# Mutating a minibinder against Drosophila extracellular superoxide dismutase

The target was the extracellular Cu-Zn superoxide dismutase of Drosophila: MMQYLVVSLALCATICSAAQTRNMPIQAIAYLIGPVQSDNTQVKGNVTFTQNDCGQNVHVRVQLEGLKEGKHGFHIHEKGDLTNGCISMGAHYNPDKVDHGGPDHEVRHVGDLGNLEANSTGIIDVTYTDQVITLTGKLGIIGRGVVVHELEDDLGLGNHTDSKKTGNAGGRIACGVIGIK

The starting design was a 93-residue minibinder: GLEVLEAVKRWAEERGYEAKVYGPFLIMKKITPERRAGARIELQGDKLLIQMIIRAGEYAVPLRPEVDATLEKAERALLRMREEILEALRRLQ

The site lay mostly in target loops, with acidic Asp96, Asp99 and Glu106, hydrophobic Val98, Val107 and Leu157, and basic Lys138, plus Lys164 in a helix. The binder faced it chiefly with its strands. All structures and binding outcomes here were computed, not measured. Each variant was compared with the reference, the best design up to that point.

## Q51F

Q51F was predicted to bind much more weakly. The binder's Gln51, in strand 4, had packed against target Asp99 and Val107 and hydrogen-bonded to the side chain and backbone of Asp99. Phenylalanine is bulkier and cannot form those bonds, which may explain why no reliable complex emerged.

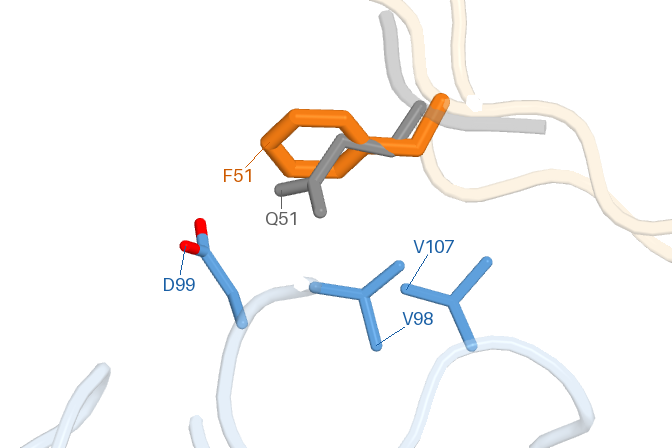
Q51F overlaid on the reference pose near target Val98, Asp99 and Val107, with the old side chain gray, the new one orange and target residues blue. Only one of the repeated predictions is pictured each time, with dashes for its possible hydrogen bonds; the text counts only contacts that most of the models share.

## Y59E

With Y59E, predicted affinity rose. The binder's Tyr59, in strand 5, had made no lasting contact, whereas glutamate formed a salt bridge with target Lys138. This added charge pair probably accounted for the gain, and the variant became the reference.

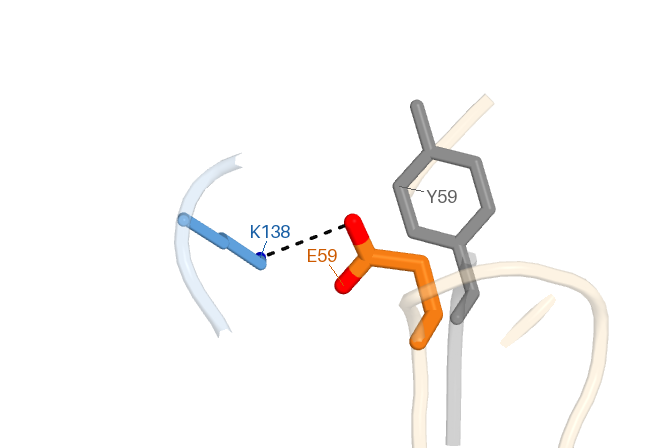
Y59E with target Lys138.

## I31H/G38K/R40T/R64N

This variant was predicted to destabilize the complex severely, and its placement was uncertain. It removed the packing of binder Ile31 on target Glu106, the contacts of Arg40 with Val107 and Gly156, and the bonds from Arg64 to Lys97 and Asp99. Lysine may also have crowded the space between binder position 38 and target Glu106 and Val107. No single cause could be separated out.

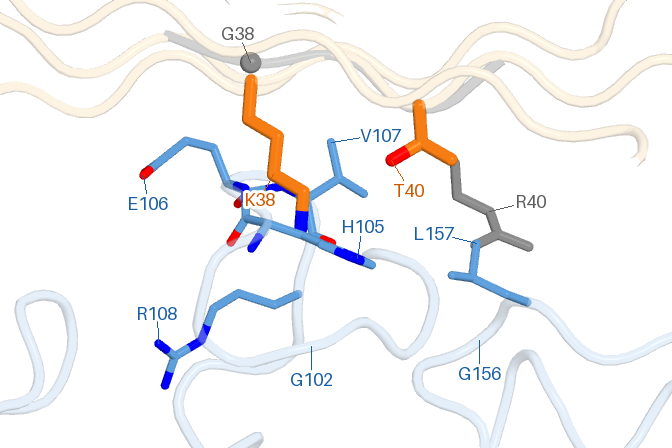
R40T and G38K overlaid on the reference pose near target Glu106, Val107 and Gly156.

## I27L/E34H/R40V/R55V

Predicted affinity fell steeply for I27L/E34H/R40V/R55V, with no dependable binding geometry. Binder Ile27 had rested on target His105 and Leu157, while Glu34 had no steady partner. The valines were likelier culprits, since they could reproduce neither Arg40's hydrogen bond to target Gly156 nor Arg55's bonds to Asp96, Glu106 and Arg108.

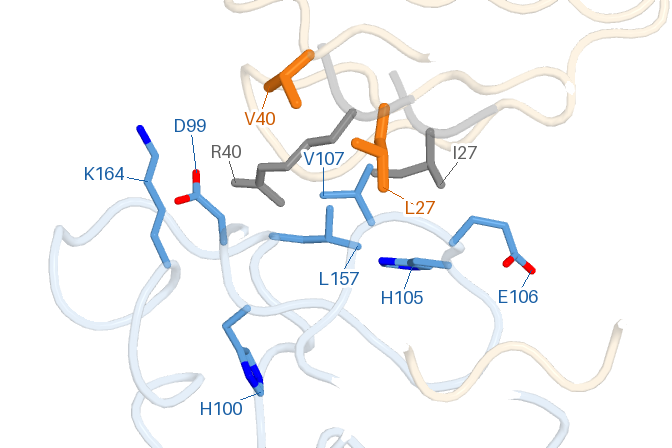
R40V and I27L overlaid on the reference pose near target His105, Val107 and Leu157.

## V8L/A37E/Q51H/L79E

These mutations together were predicted to stabilize the complex, and all were carried into the new reference. Binder His51 still packed on target Val98, Asp99 and Val107 and hydrogen-bonded to Asp99, though no longer to its backbone. Helical positions 8 and 79 made no steady target contact, and position 37 only grazed Glu106.

Elsewhere, binder Arg36 gained a hydrogen bond to target Gln131, and Arg40 traded Val107 and Gly156 for a salt bridge with Asp99. These shifts may have helped, but no mutation could be credited individually.

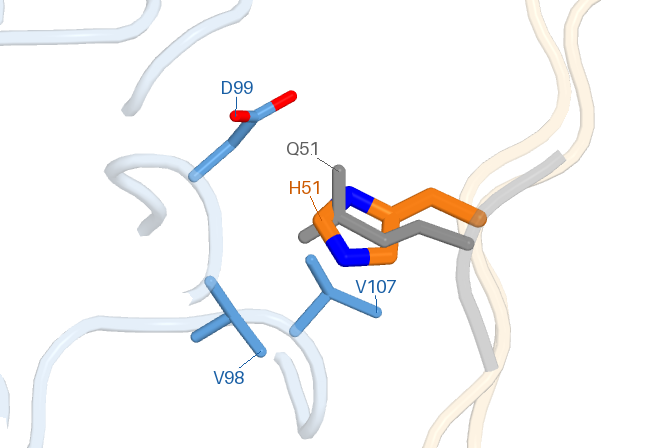
Q51H with target Val98, Asp99 and Val107.

## F25M

F25M left predicted affinity essentially unchanged and was not kept. Methionine packed on target Leu157 as the binder's phenylalanine had, suggesting that this strand 2 contact did not require a ring. Binder Arg40 lost a hydrogen bond to the target's His100 backbone at no evident cost.

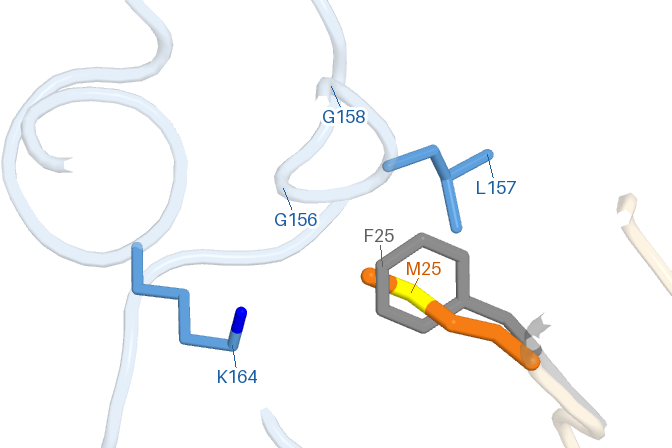
F25M with target Gly156, Leu157, Gly158 and Lys164.

## F25I/I27T/I31Y/R55V

Far weaker binding was predicted for this combination, which could not be placed with confidence. It altered the binder's hydrophobic contacts with target Leu157 (positions 25 and 27), His105 (position 27) and Glu106 (position 31). It also removed Arg55, by now paired with both target Asp96 and Glu106. That loss was a plausible cause, though not an isolated one.

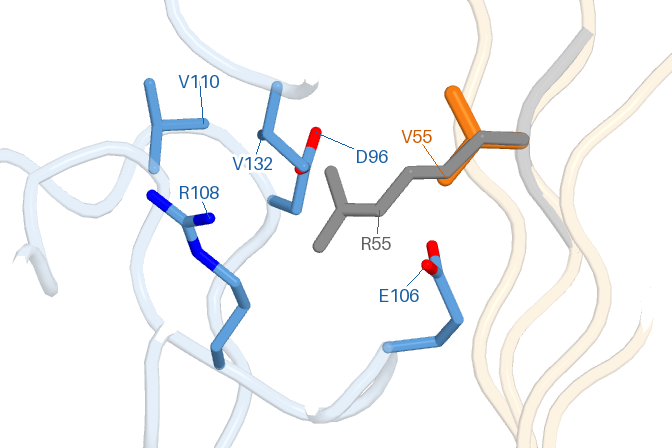
R55V overlaid on the reference pose near target Asp96, Glu106 and Arg108.

## G38M/R40H/E59Q/A60F

Here predicted affinity dropped sharply, and no convincing pose remained. The binder gave up the charges that paired Arg40 with target Asp99 and Glu59 with Lys138. Large side chains also replaced Gly38, near target Val107, and Ala60, against Asp96. Lost attraction, crowding or both could have been responsible.

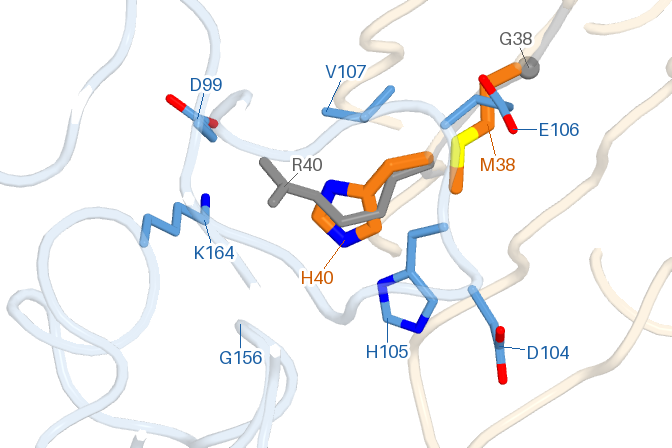
R40H and G38M overlaid on the reference pose near target Asp99, Glu106 and Val107.

## R55E

R55E alone was predicted to destabilize the complex greatly. The binder's arginine, in strand 4, had formed salt bridges with target Asp96 and Glu106 and hydrogen bonds to the Glu106 and Arg108 backbones. Glutamate could replace none of these and would likely repel both acids. No trustworthy pose was found, just as in both variants carrying Val55.

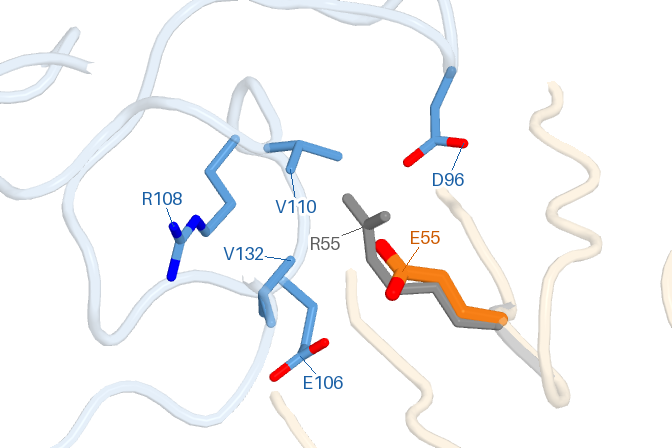
R55E overlaid on the reference pose near target Asp96, Glu106 and Arg108.

## F25Y/R36Y/E58D/A60G

This variant was predicted to bind far more weakly, leaving its orientation unresolved. Tyrosine at binder position 36 could not keep arginine's salt bridge to target Glu106, and the shorter Asp58 may have failed to reach the Lys138 backbone. Position 25 added a hydroxyl near target Leu157, and position 60 lost the methyl that touched Asp96. Any of these could have contributed.

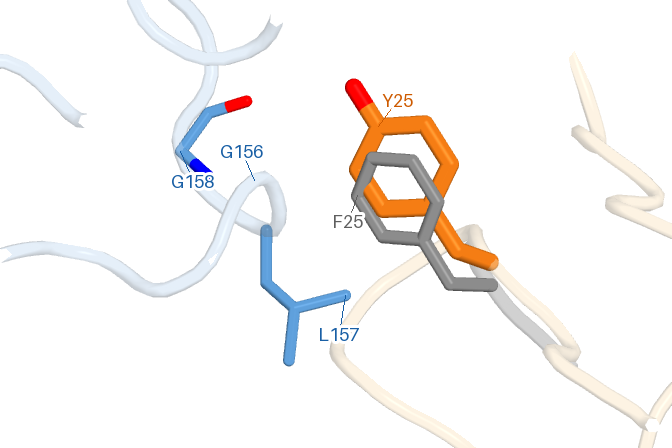
F25Y overlaid on the reference pose near target Gly156, Leu157 and Gly158.

## F25I

On its own, F25I was predicted to bind about as tightly as the reference, which was retained. Isoleucine still packed on target Leu157, while binder Arg40 moved from Asp99 and His100 to Val107 and Gly156. F25I alone was therefore unlikely to explain the steep decline of the earlier combination containing it.

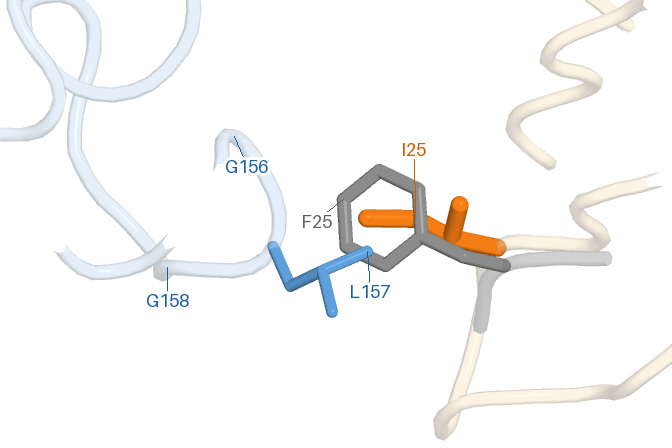
F25I with target Gly156, Leu157 and Gly158.

## I53V

Predicted affinity held level with I53V, and the reference stood. The smaller side chain, in binder strand 4, kept contact with target Glu106 and Val107 and exchanged Asp96 for Val98. Either branched hydrophobic residue seemed to fill this spot adequately.

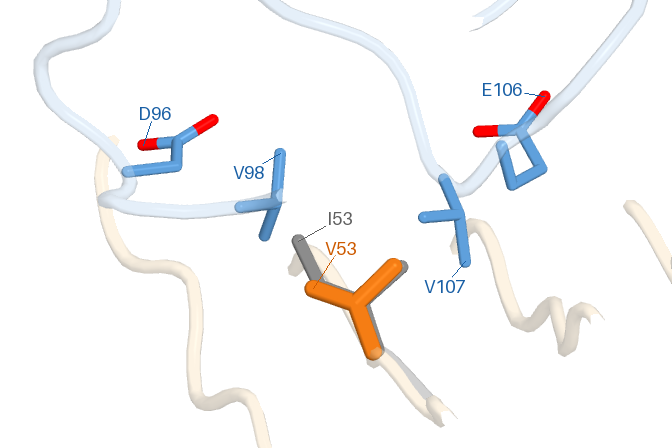
I53V with target Asp96, Val98, Glu106 and Val107.

## K29L/E37K/A39T/R64I

A large fall in predicted affinity followed K29L/E37K/A39T/R64I, with no well-defined complex. Binder Lys29 had hydrogen-bonded to the target's Asp104 backbone, and Arg64 had engaged the Lys97 backbone and the charge of Asp99. Hydrophobic replacements could supply none of this, a possible cause, although positions 37 and 39, which only brushed the target, changed too.

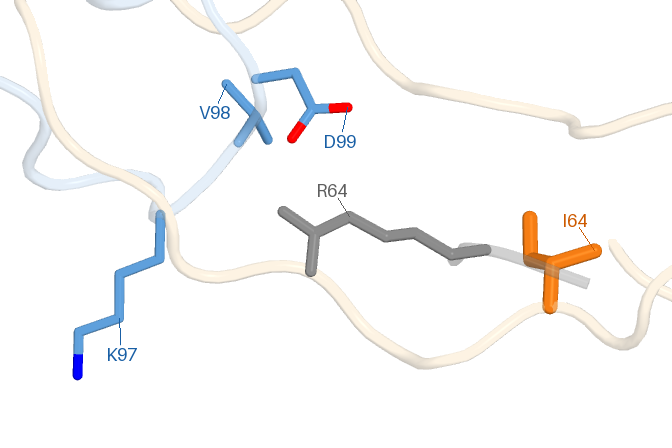
R64I overlaid on the reference pose near target Lys97, Val98 and Asp99.

## L49H/H51V/I53V/E59R

This set was predicted to bind more weakly. Binder Val51 touched only target Val107, losing the hydrogen bond to Asp99, and Arg59 abandoned the salt bridge with Lys138. Position 49 lost its faint contact with target Lys164, while Val53 packed on Val98 and Val107. Since I53V had been neutral alone, the lost polar interactions were the likelier explanation.

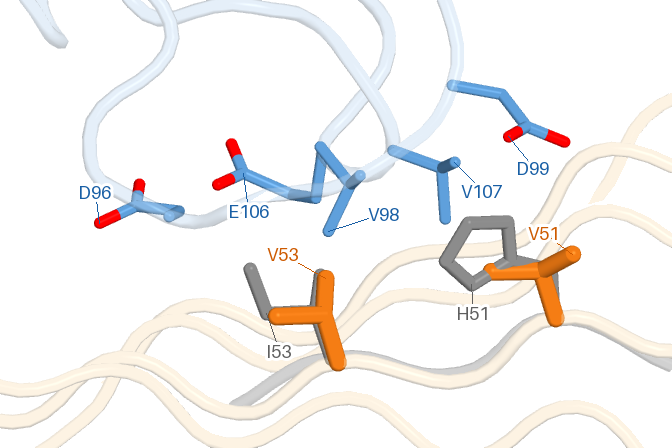
I53V and H51V with target Asp96, Val98, Asp99, Glu106 and Val107.

## A60K

A60K was predicted to destabilize the complex strongly. Lysine kept alanine's packing on target Asp96 and even added a salt bridge to it. However, neighboring binder residues Glu58 and Glu59 lost their hydrogen bond and salt bridge to target Lys138. The new charge pair apparently could not repay that disruption.

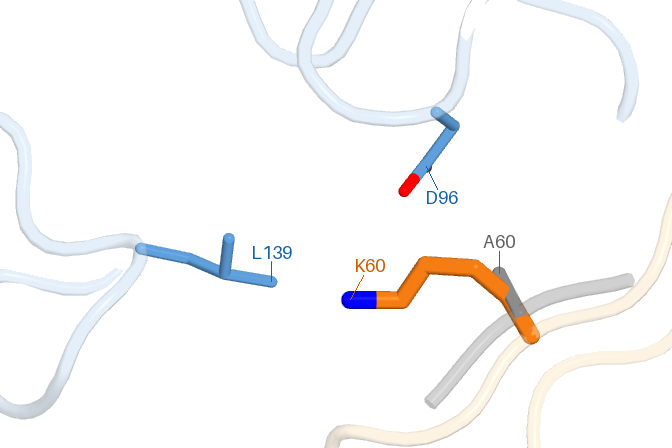
A60K with target Asp96 and Leu139.

## E37K

Predicted affinity fell with E37K. Both side chains at this position in binder strand 3 only skimmed target Glu106, so the contacts did not explain the result.

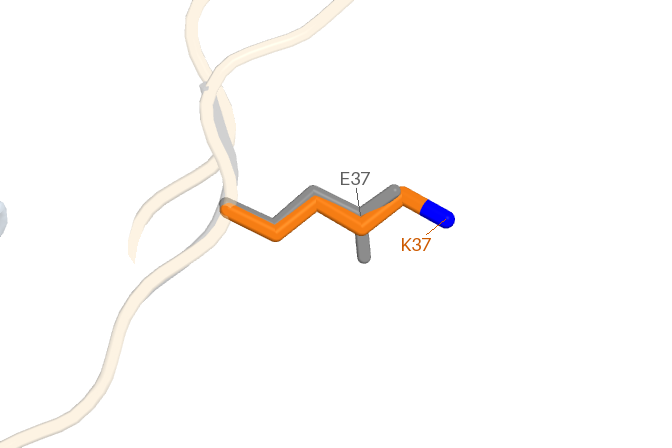
E37K, with no target residue close enough to be drawn.

## The final design and its interface

The best design overall carried V8L/A37E/Q51H/Y59E/L79E and was predicted to bind much more tightly than the start, with a confidently modelled interface: GLEVLEALKRWAEERGYEAKVYGPFLIMKKITPERREGARIELQGDKLLIHMIIRAGEEAVPLRPEVDATLEKAERALERMREEILEALRRLQ

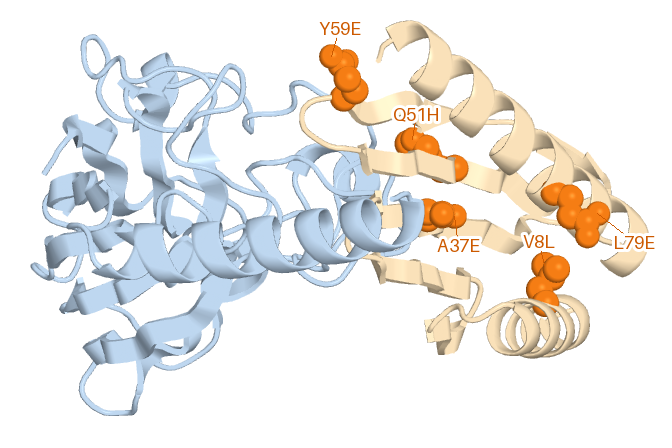
The final complex, with the target pale blue, the binder pale orange and the mutated side chains as orange spheres.

The predictions favored a binder that matched the target's loop charges. The clearest cases were Arg55 against target Asp96 and Glu106, and Glu59 against Lys138, accompanied by Glu58. Binder Arg36 also paired with target Glu106, and Arg40 and Arg64 with Asp99, although these were replaced only in combinations.

Position 51 appeared to need a hydrogen-bonding side chain, histidine or glutamine, for target Asp99. Hydrophobic packing was more forgiving: phenylalanine, methionine or isoleucine served at position 25 against target Leu157, and isoleucine or valine at position 53 against Val107.

The predictions disfavored phenylalanine at binder position 51, an acid at 55, and lysine at 37 or 60. They also argued against adding a salt bridge at the expense of the contacts with target Lys138.